Q: The target is the thiamine biosynthesis protein ThiS from Clostridia: MITVNGREIDYNTGMTVIDALKAAGESADAMTLVVVDGKLLPCGQPYMEPLADGARIKLLPIISGG

The starting antibody Fv, numbered sequentially along each chain, is: VH: EVQLVESGGGLVQPGGSLRLSCAASGFTLSDNLISWVRQAPGKGPEWVANIQESVGFIHYVDSVKGRFTISRDNAKNSLYLQMNSLRAEDTAVYYCARFDLMRQALDYWGQGTLVTVSS VL: DIQMTQSPSSLSASVGDRVTVTCRASEFINKNLNWYQQKPGKAPKVLIYAASTLQSGVPSRFSGSGSGTDFTLTISSLQPEDFATYYCQQSKTLRLTFGQGTKLEIK

In silico complex, binder last:
Amino acid sequence: MITVNGREIDYNTGMTVIDALKAAGESADAMTLVVVDGKLLPCGQPYMEPLADGARIKLLPIISGG
Amino acid sequence: EVQLVESGGGLVQPGGSLRLSCAASGFTLSDNLISWVRQAPGKGPEWVANIQESVGFIHYVDSVKGRFTISRDNAKNSLYLQMNSLRAEDTAVYYCARFDLMRQALDYWGQGTLVTVSS
Amino acid sequence: DIQMTQSPSSLSASVGDRVTVTCRASEFINKNLNWYQQKPGKAPKVLIYAASTLQSGVPSRFSGSGSGTDFTLTISSLQPEDFATYYCQQSKTLRLTFGQGTKLEIK
Repeated sequence: MITVNGREIDYNTGMTVIDALKAAGESADAMTLVVVDGKLLPCGQPYMEPLADGARIKLLPIISGG
Repeated sequence: EVQLVESGGGLVQPGGSLRLSCAASGFTLSDNLISWVRQAPGKGPEWVANIQESVGFIHYVDSVKGRFTISRDNAKNSLYLQMNSLRAEDTAVYYCARFDLMRQALDYWGQGTLVTVSS
Repeated sequence: DIQMTQSPSSLSASVGDRVTVTCRASEFINKNLNWYQQKPGKAPKVLIYAASTLQSGVPSRFSGSGSGTDFTLTISSLQPEDFATYYCQQSKTLRLTFGQGTKLEIK
């Protein structure tokens, strides 16, 4: 089980951050930071490492969407 | 124990420059999201900038873009806020604070350093 | 930017009183709301994060509630050391914004 902003998503072996966001109906643009298990992901490059089961993903907008 | 210490404040004329320092102990500054927050006399706090250098994130409030820049000293676990083209409205106590990514709160603050911009 | 409006701007109360301070956000921020205490000459100190979660070491007489746009800080039995200014702050976005403050005076 993965969480994205608290929303539970089924874990699949090899699932990446991008896969988890898509399954949760979320996306991260250049104005959104991604935190995995309390660590901020590098900016400017896609994070391609597979997630561990139980990973907790948080999206932090830099600015308001509207 | 976690500590943040600001320094470098002082009196400067409008148009002048100052460099503030934020020194950390008890944690690695570059691996943490650090906020610069200022507080004008009698006013509430105002966010100025966020940085986590290890992941290449720096973001400034619009009113200081082009005038303030952040740099660091690799050897000293310190950040610097270079403030140029200072204006009277930049007068404030300047804090550096750690932003906890899981709690989404500023959990440790320095004691602040006063910047006064006056003729 | 998300504007944060606090009410009241100041209040006086006696030791032992129940005190309530409110905060309103200009847009929906879910539970991304923090409360800070600031004493004269000191930096702010976080009391409550995520609207209602008490920071470690903060006395249980402090509590927070609310979601969306309207939030409340409550002190259930006011103590002399609670004399301070209180600020709310949104963290829905990393362009952090604070309320203007509520000054609490203890008689």

A: All structures and outcomes here are predicted, and none comes from a binding measurement.

Q: With H: and L: marking the antibody's heavy and light chains, and target residues unprefixed, what does H:V55I/L:K92L do?

A: It scores below the starting design, which remains the baseline. H:V55, in CDR-H2, rests against L40, L41 and P42 and shares a backbone hydrogen bond with C43, while L:K92 in CDR-L3 only grazes P61. The mutant has no reliable placement on the target, so contacts cannot explain the drop.

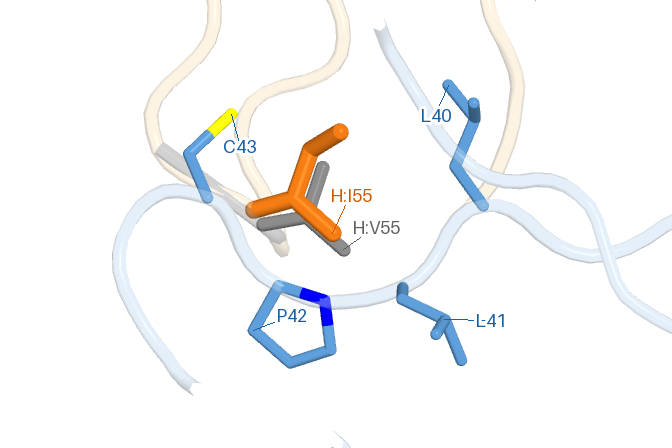
H:V55I beside L40, L41, P42 and C43, with the old side chain gray, the new one orange and target residues blue. Each close-up shows one of several predicted models, with close polar atoms joined by dashes; the text follows the consensus of the predictions, so the two can differ.

Q: What about H:G56V/H:F57D/L:L94T?

A: Predicted binding is far weaker, and the binding mode is uncertain. In the baseline, H:G56 brushes C43, H:F57 lies against L33, C43 and I62, and L:L94 meets L33 and L60 while its backbone bonds to P61. Replacing two large nonpolar side chains with polar ones plausibly undermines this hydrophobic contact.

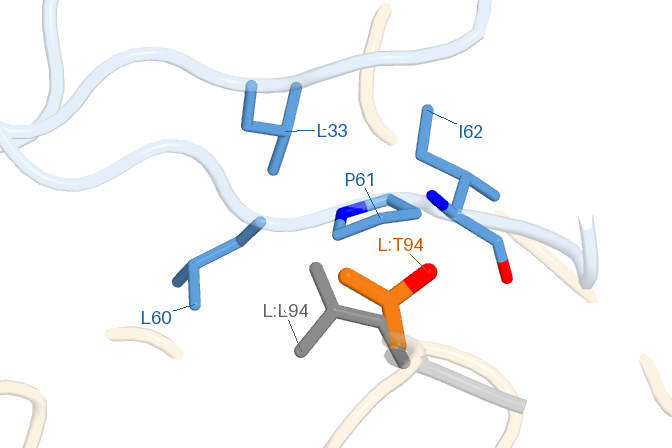
L:L94T, overlaid on the baseline pose, with L33, L60, P61 and I62.

Q: How does L:T93V/L:R95S fare?

A: It scores above the baseline and replaces it. In this CDR-L3 pair, valine keeps threonine's contacts with P61 and I63. Serine gives up arginine's packing against I62 and I63, but retains the backbone bond to I62 and adds another hydrogen bond to that residue's backbone. L:L94 also gains a backbone bond to I62, suggesting that the loop pairs more closely with the target's tail.

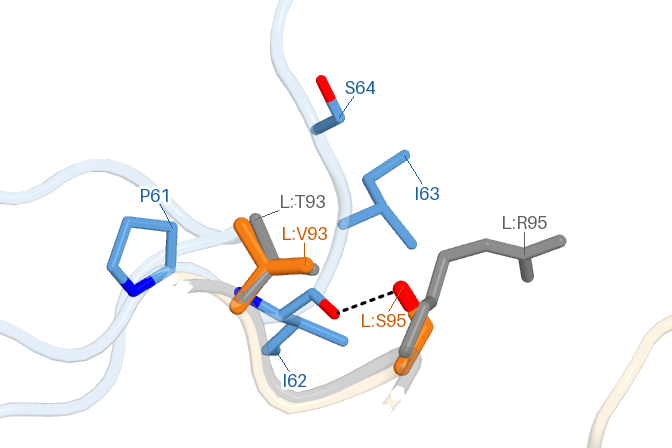
L:T93V/L:R95S alongside P61, I62, I63 and S64.

Q: And H:Q52H/L:K92D?

A: Predicted binding is stronger, so both changes carry forward. Histidine sits against L40 as glutamine did, and position L:92 still only skims P61. H:M102 gains contact with K58, while H:V55 and H:F57 lose their links to C43. These shifts offer no clear explanation, though swapping a positive charge for a negative one might suit a site containing R56 and K58.

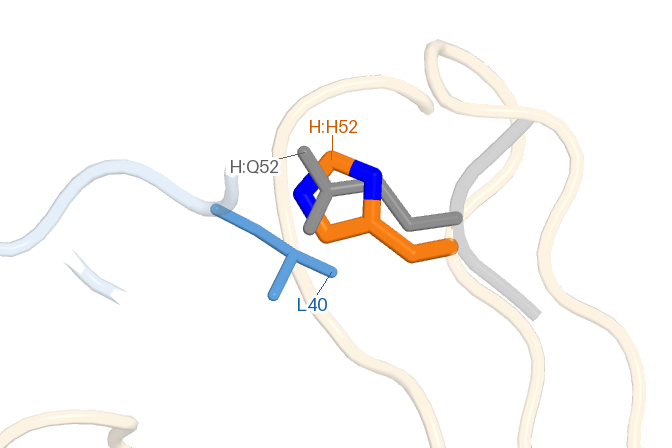
H:Q52H next to L40.

Q: What happens with H:F57V/L:V93T/L:S95D?

A: This mutant falls far below the baseline. Valine at H:57 reaches L33 but no longer I62. Threonine at L:93 keeps the same neighbours, and aspartate at L:95 adds hydrogen bonds to S64 but loses serine's extra bond to I62. L:L94 also loses its backbone bond to I62, and L:E27 its bond to S64. The looser hold on I62 may be the cost.

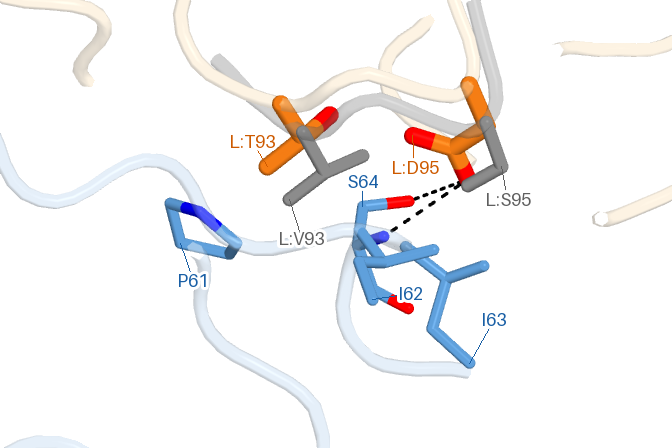
L:V93T/L:S95D with P61, I62, I63 and S64.

Q: What comes of H:L101T/H:Q104W?

A: It scores far below the baseline, with no dependable pose. In the baseline's CDR-H3, H:L101 covers V35, while H:Q104 hydrogen-bonds to K58 and leans on K58 and L60. Threonine offers less nonpolar surface and tryptophan needs much more room, so either could be responsible.

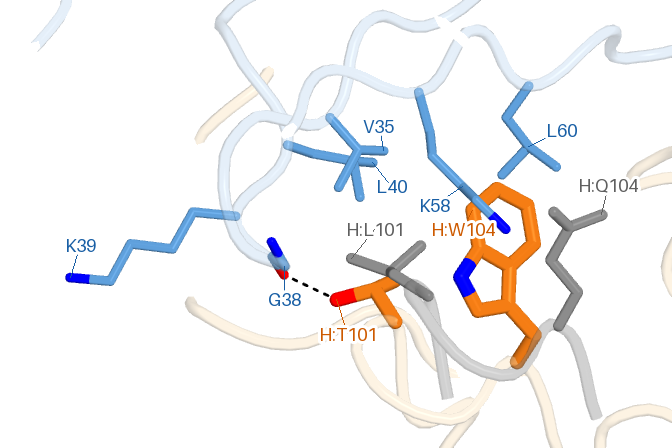
H:L101T/H:Q104W near V35, G38, K39, L40, K58 and L60.

Q: How about H:V55A/H:M102F/L:V93K?

A: Predicted binding is much weaker. Alanine keeps L40 but loses L41 and P42. Phenylalanine touches only G38, where the flexible methionine also reaches R56 and K58. Lysine keeps P61 and I63 but loses S64, and L:L94 loses its backbone bond to I62. Contact thins at all three sites, so no single change can be blamed.

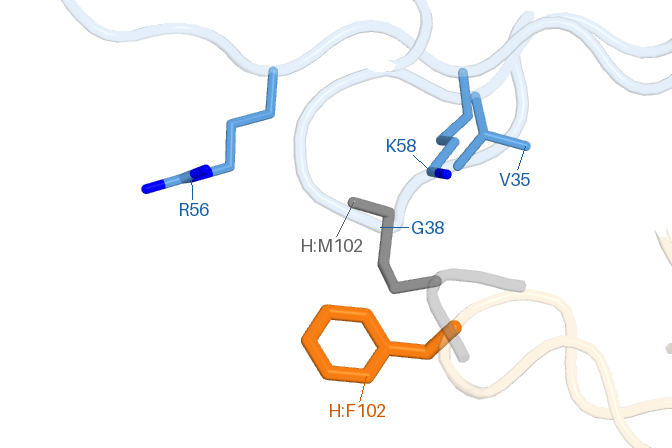
H:M102F among V35, G38, R56 and K58.

Q: What is the effect of H:M102Y/L:E27Q/L:D92W?

A: The mutant scores well below the baseline, a large drop. Tyrosine hydrogen-bonds to R56 and makes a backbone-mediated bond with K58, but gives up methionine's packing on G38 and K58. In CDR-L1, glutamine loses glutamate's hydrogen bond to S64. Tryptophan makes only glancing contact with L60 and P61, and L:S95 loses its extra bond to I62. The new bonds apparently do not cover these losses.

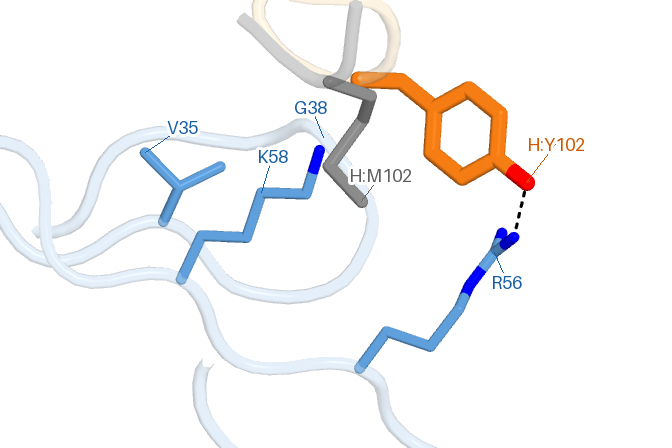
H:M102Y with V35, G38, R56 and K58.

Q: And H:Q104Y/L:D92L?

A: It scores about level with the baseline, and neither change is kept. Tyrosine preserves the packing on K58 and L60 but loses the hydrogen bond to K58, which L:N32 now supplies. Leucine, like aspartate, hardly meets P61. Both positions seem to have some latitude, and a negative charge at L:92 does not look essential.

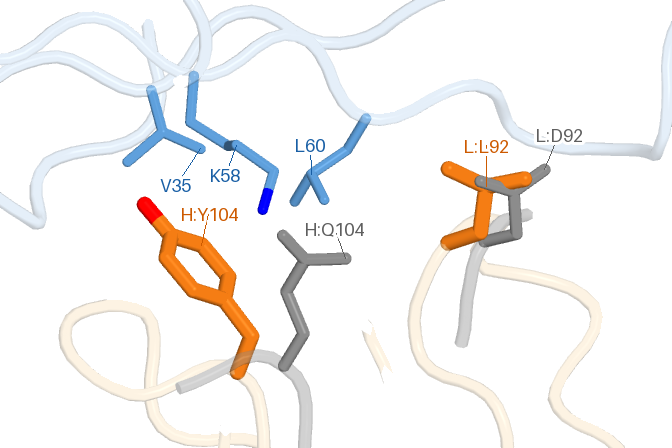
H:Q104Y/L:D92L near V35, K58 and L60.

Q: What does H:E53A/H:Q104T/L:K31D give?

A: Stronger predicted binding, making this the new baseline. Positions H:53 and L:31 have no persistent target contact before or after. The shorter threonine loses glutamine's hydrogen bond to K58 and only brushes K58 and L60. The contacts therefore do not explain the gain, which could involve loop shape or longer-range electrostatics.

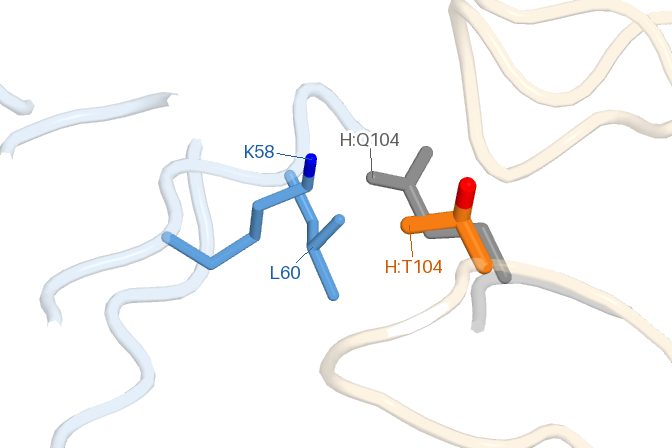
H:Q104T beside K58 and L60.

Q: How does H:F57L/H:L101F/L:S95L compare?

A: It scores below the baseline. Phenylalanine at H:101 extends from V35 to L40, and CDR-H3 gains hydrogen bonds with K58. However, leucine at H:57 loses I62, and H:V55 loses P42. Leucine at L:95 trades serine's extra hydrogen bond for packing against I62 and I63. The added contacts do not appear to compensate.

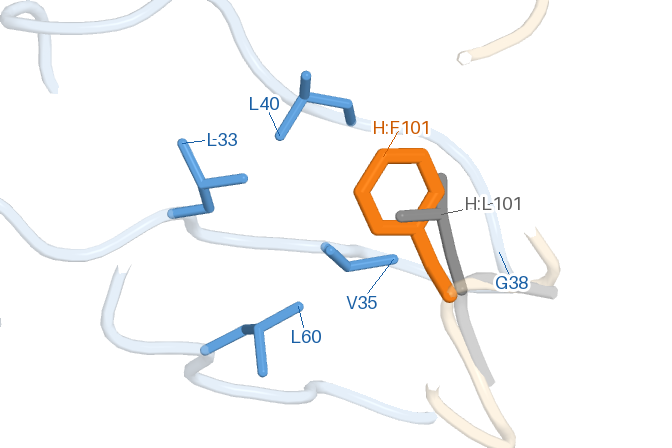
H:L101F with L33, V35, G38, L40 and L60.

Q: What about H:F57Y/H:M102E/L:V93L?

A: Predicted binding is weaker. Tyrosine keeps L33 and I62, and leucine keeps P61, I63 and S64. Glutamate forms a salt bridge with R56 and hydrogen bonds with G38 and K58, although methionine's packing against R56 and K58 goes. The contacts give no obvious cause, but the cost of stripping water from a charged group may offset its new bonds.

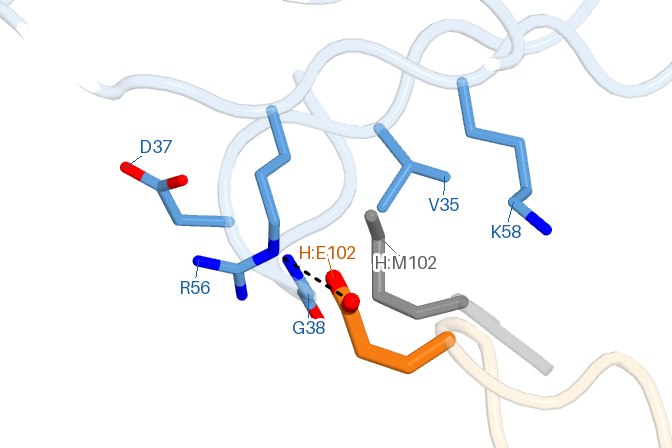
H:M102E among V35, D37, G38, R56 and K58.

Q: And H:M102L/H:T104S?

A: The mutant comes in below the baseline. Leucine retains G38 but loses R56 and K58, while serine gains a hydrogen bond to K58. As both leucine and methionine are nonpolar, the lost contacts suggest that methionine's unbranched reach matters, though the serine could also contribute.

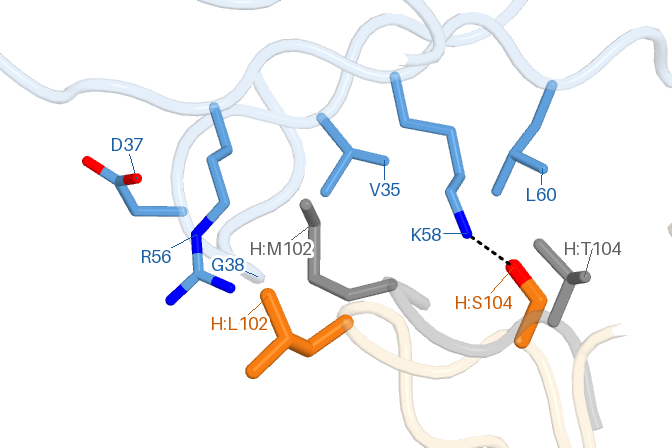
H:M102L/H:T104S with V35, D37, G38, R56, K58 and L60.

Q: What follows from H:F57S/H:L101Y?

A: A large fall in predicted binding. Serine makes no lasting contact where phenylalanine spans L33 and I62. Tyrosine spreads from V35 to L40 and L60, and H:H52 picks up L33, but H:V55 loses L40 and P42, and H:M102 loses K58. The larger CDR-H3 side chain seems unable to replace the lost CDR-H2 packing, and may itself disturb it.

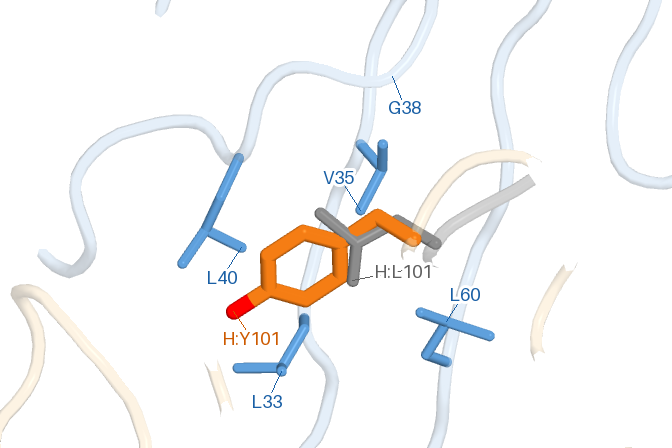
H:L101Y against L33, V35, G38, L40 and L60.

Q: How does H:F57I/L:N32D do?

A: It scores far below the baseline. Isoleucine keeps L33 but exchanges I62 for C43. In CDR-L1, aspartate turns asparagine's faint contact with K58 into a salt bridge, while H:M102 shifts from K58 to D37. Once more, a drop accompanies the loss of I62 contact at H:57, despite a new charge pair.

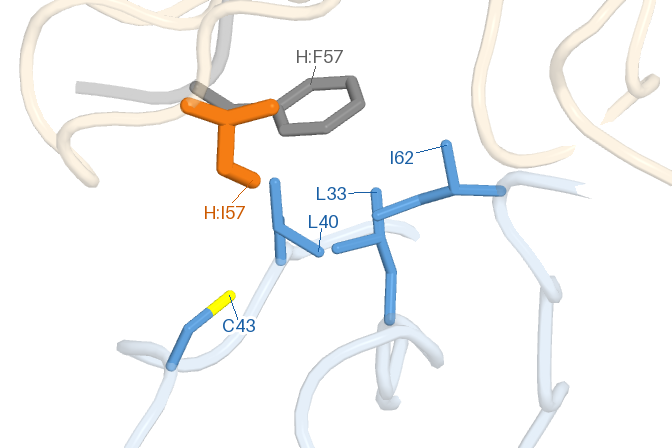
H:F57I with L33, L40, C43 and I62.

Q: What happens with H:H59S/H:F99G/L:L94R?

A: Predicted binding is far weaker, and no trustworthy pose emerges. In the baseline, H:H59 lies against I62 and H:F99 skims L60. L:L94 nestles among L33, L60 and I62, with backbone bonds to P61 and I62. Arginine would put a charge into that nonpolar cluster while the other changes remove rings beside it, a plausible but unconfirmed explanation.

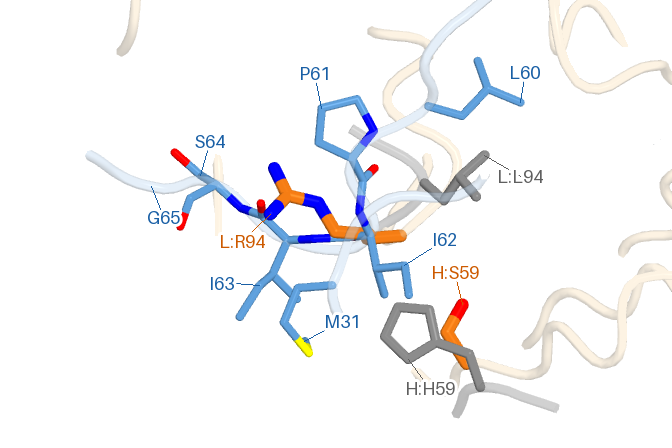
H:H59S/L:L94R, overlaid on the baseline pose, with M31, L60, P61, I62, I63, S64 and G65.

Q: Which design comes out best overall?

A: The one carrying H:Q52H/H:E53A/H:Q104T/L:K31D/L:K92D/L:T93V/L:R95S. It scores far above the start, with moderate confidence in its predicted interface. Its sequence is: VH: EVQLVESGGGLVQPGGSLRLSCAASGFTLSDNLISWVRQAPGKGPEWVANIHASVGFIHYVDSVKGRFTISRDNAKNSLYLQMNSLRAEDTAVYYCARFDLMRTALDYWGQGTLVTVSS VL: DIQMTQSPSSLSASVGDRVTVTCRASEFINDNLNWYQQKPGKAPKVLIYAASTLQSGVPSRFSGSGSGTDFTLTISSLQPEDFATYYCQQSDVLSLTFGQGTKLEIK

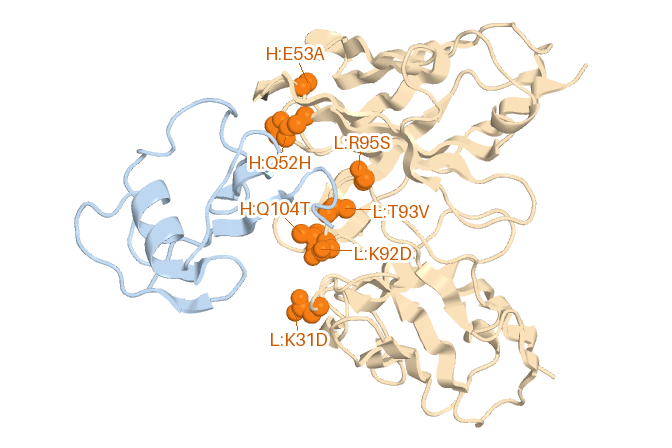
The whole final complex, with the target pale blue, the binder pale orange and side chains that differ from the start as orange spheres.

Q: What does this target want from a binder?

A: The predictions favor nonpolar cover over L33, V35, L40, L60 and I62, together with backbone pairing along P61 and I62. Every mutant combines changes, so preferences at single positions are inferences.

In CDR-L3, they favor leucine at L:94 in the hydrophobic cluster, valine at L:93 against P61, I63 and S64, and a small serine at L:95 bonding to the I62 backbone. In CDR-H2, phenylalanine at H:57 bridges L33 and I62, valine at H:55 covers L40 and P42, and histidines at H:52 and H:59 meet L40 and I62 respectively. In CDR-H3, leucine at H:101 covers V35, and methionine at H:102 reaches across G38, R56 and K58. The peripheral positions L:92 and H:104 appear more tolerant.

The predictions argue against shrinking H:F57, putting polar side chains at L:94, or replacing H:L101 and H:M102 with aromatics. They also discourage trading packing for salt bridges to R56 or K58, since both mutants that form one score below their baseline.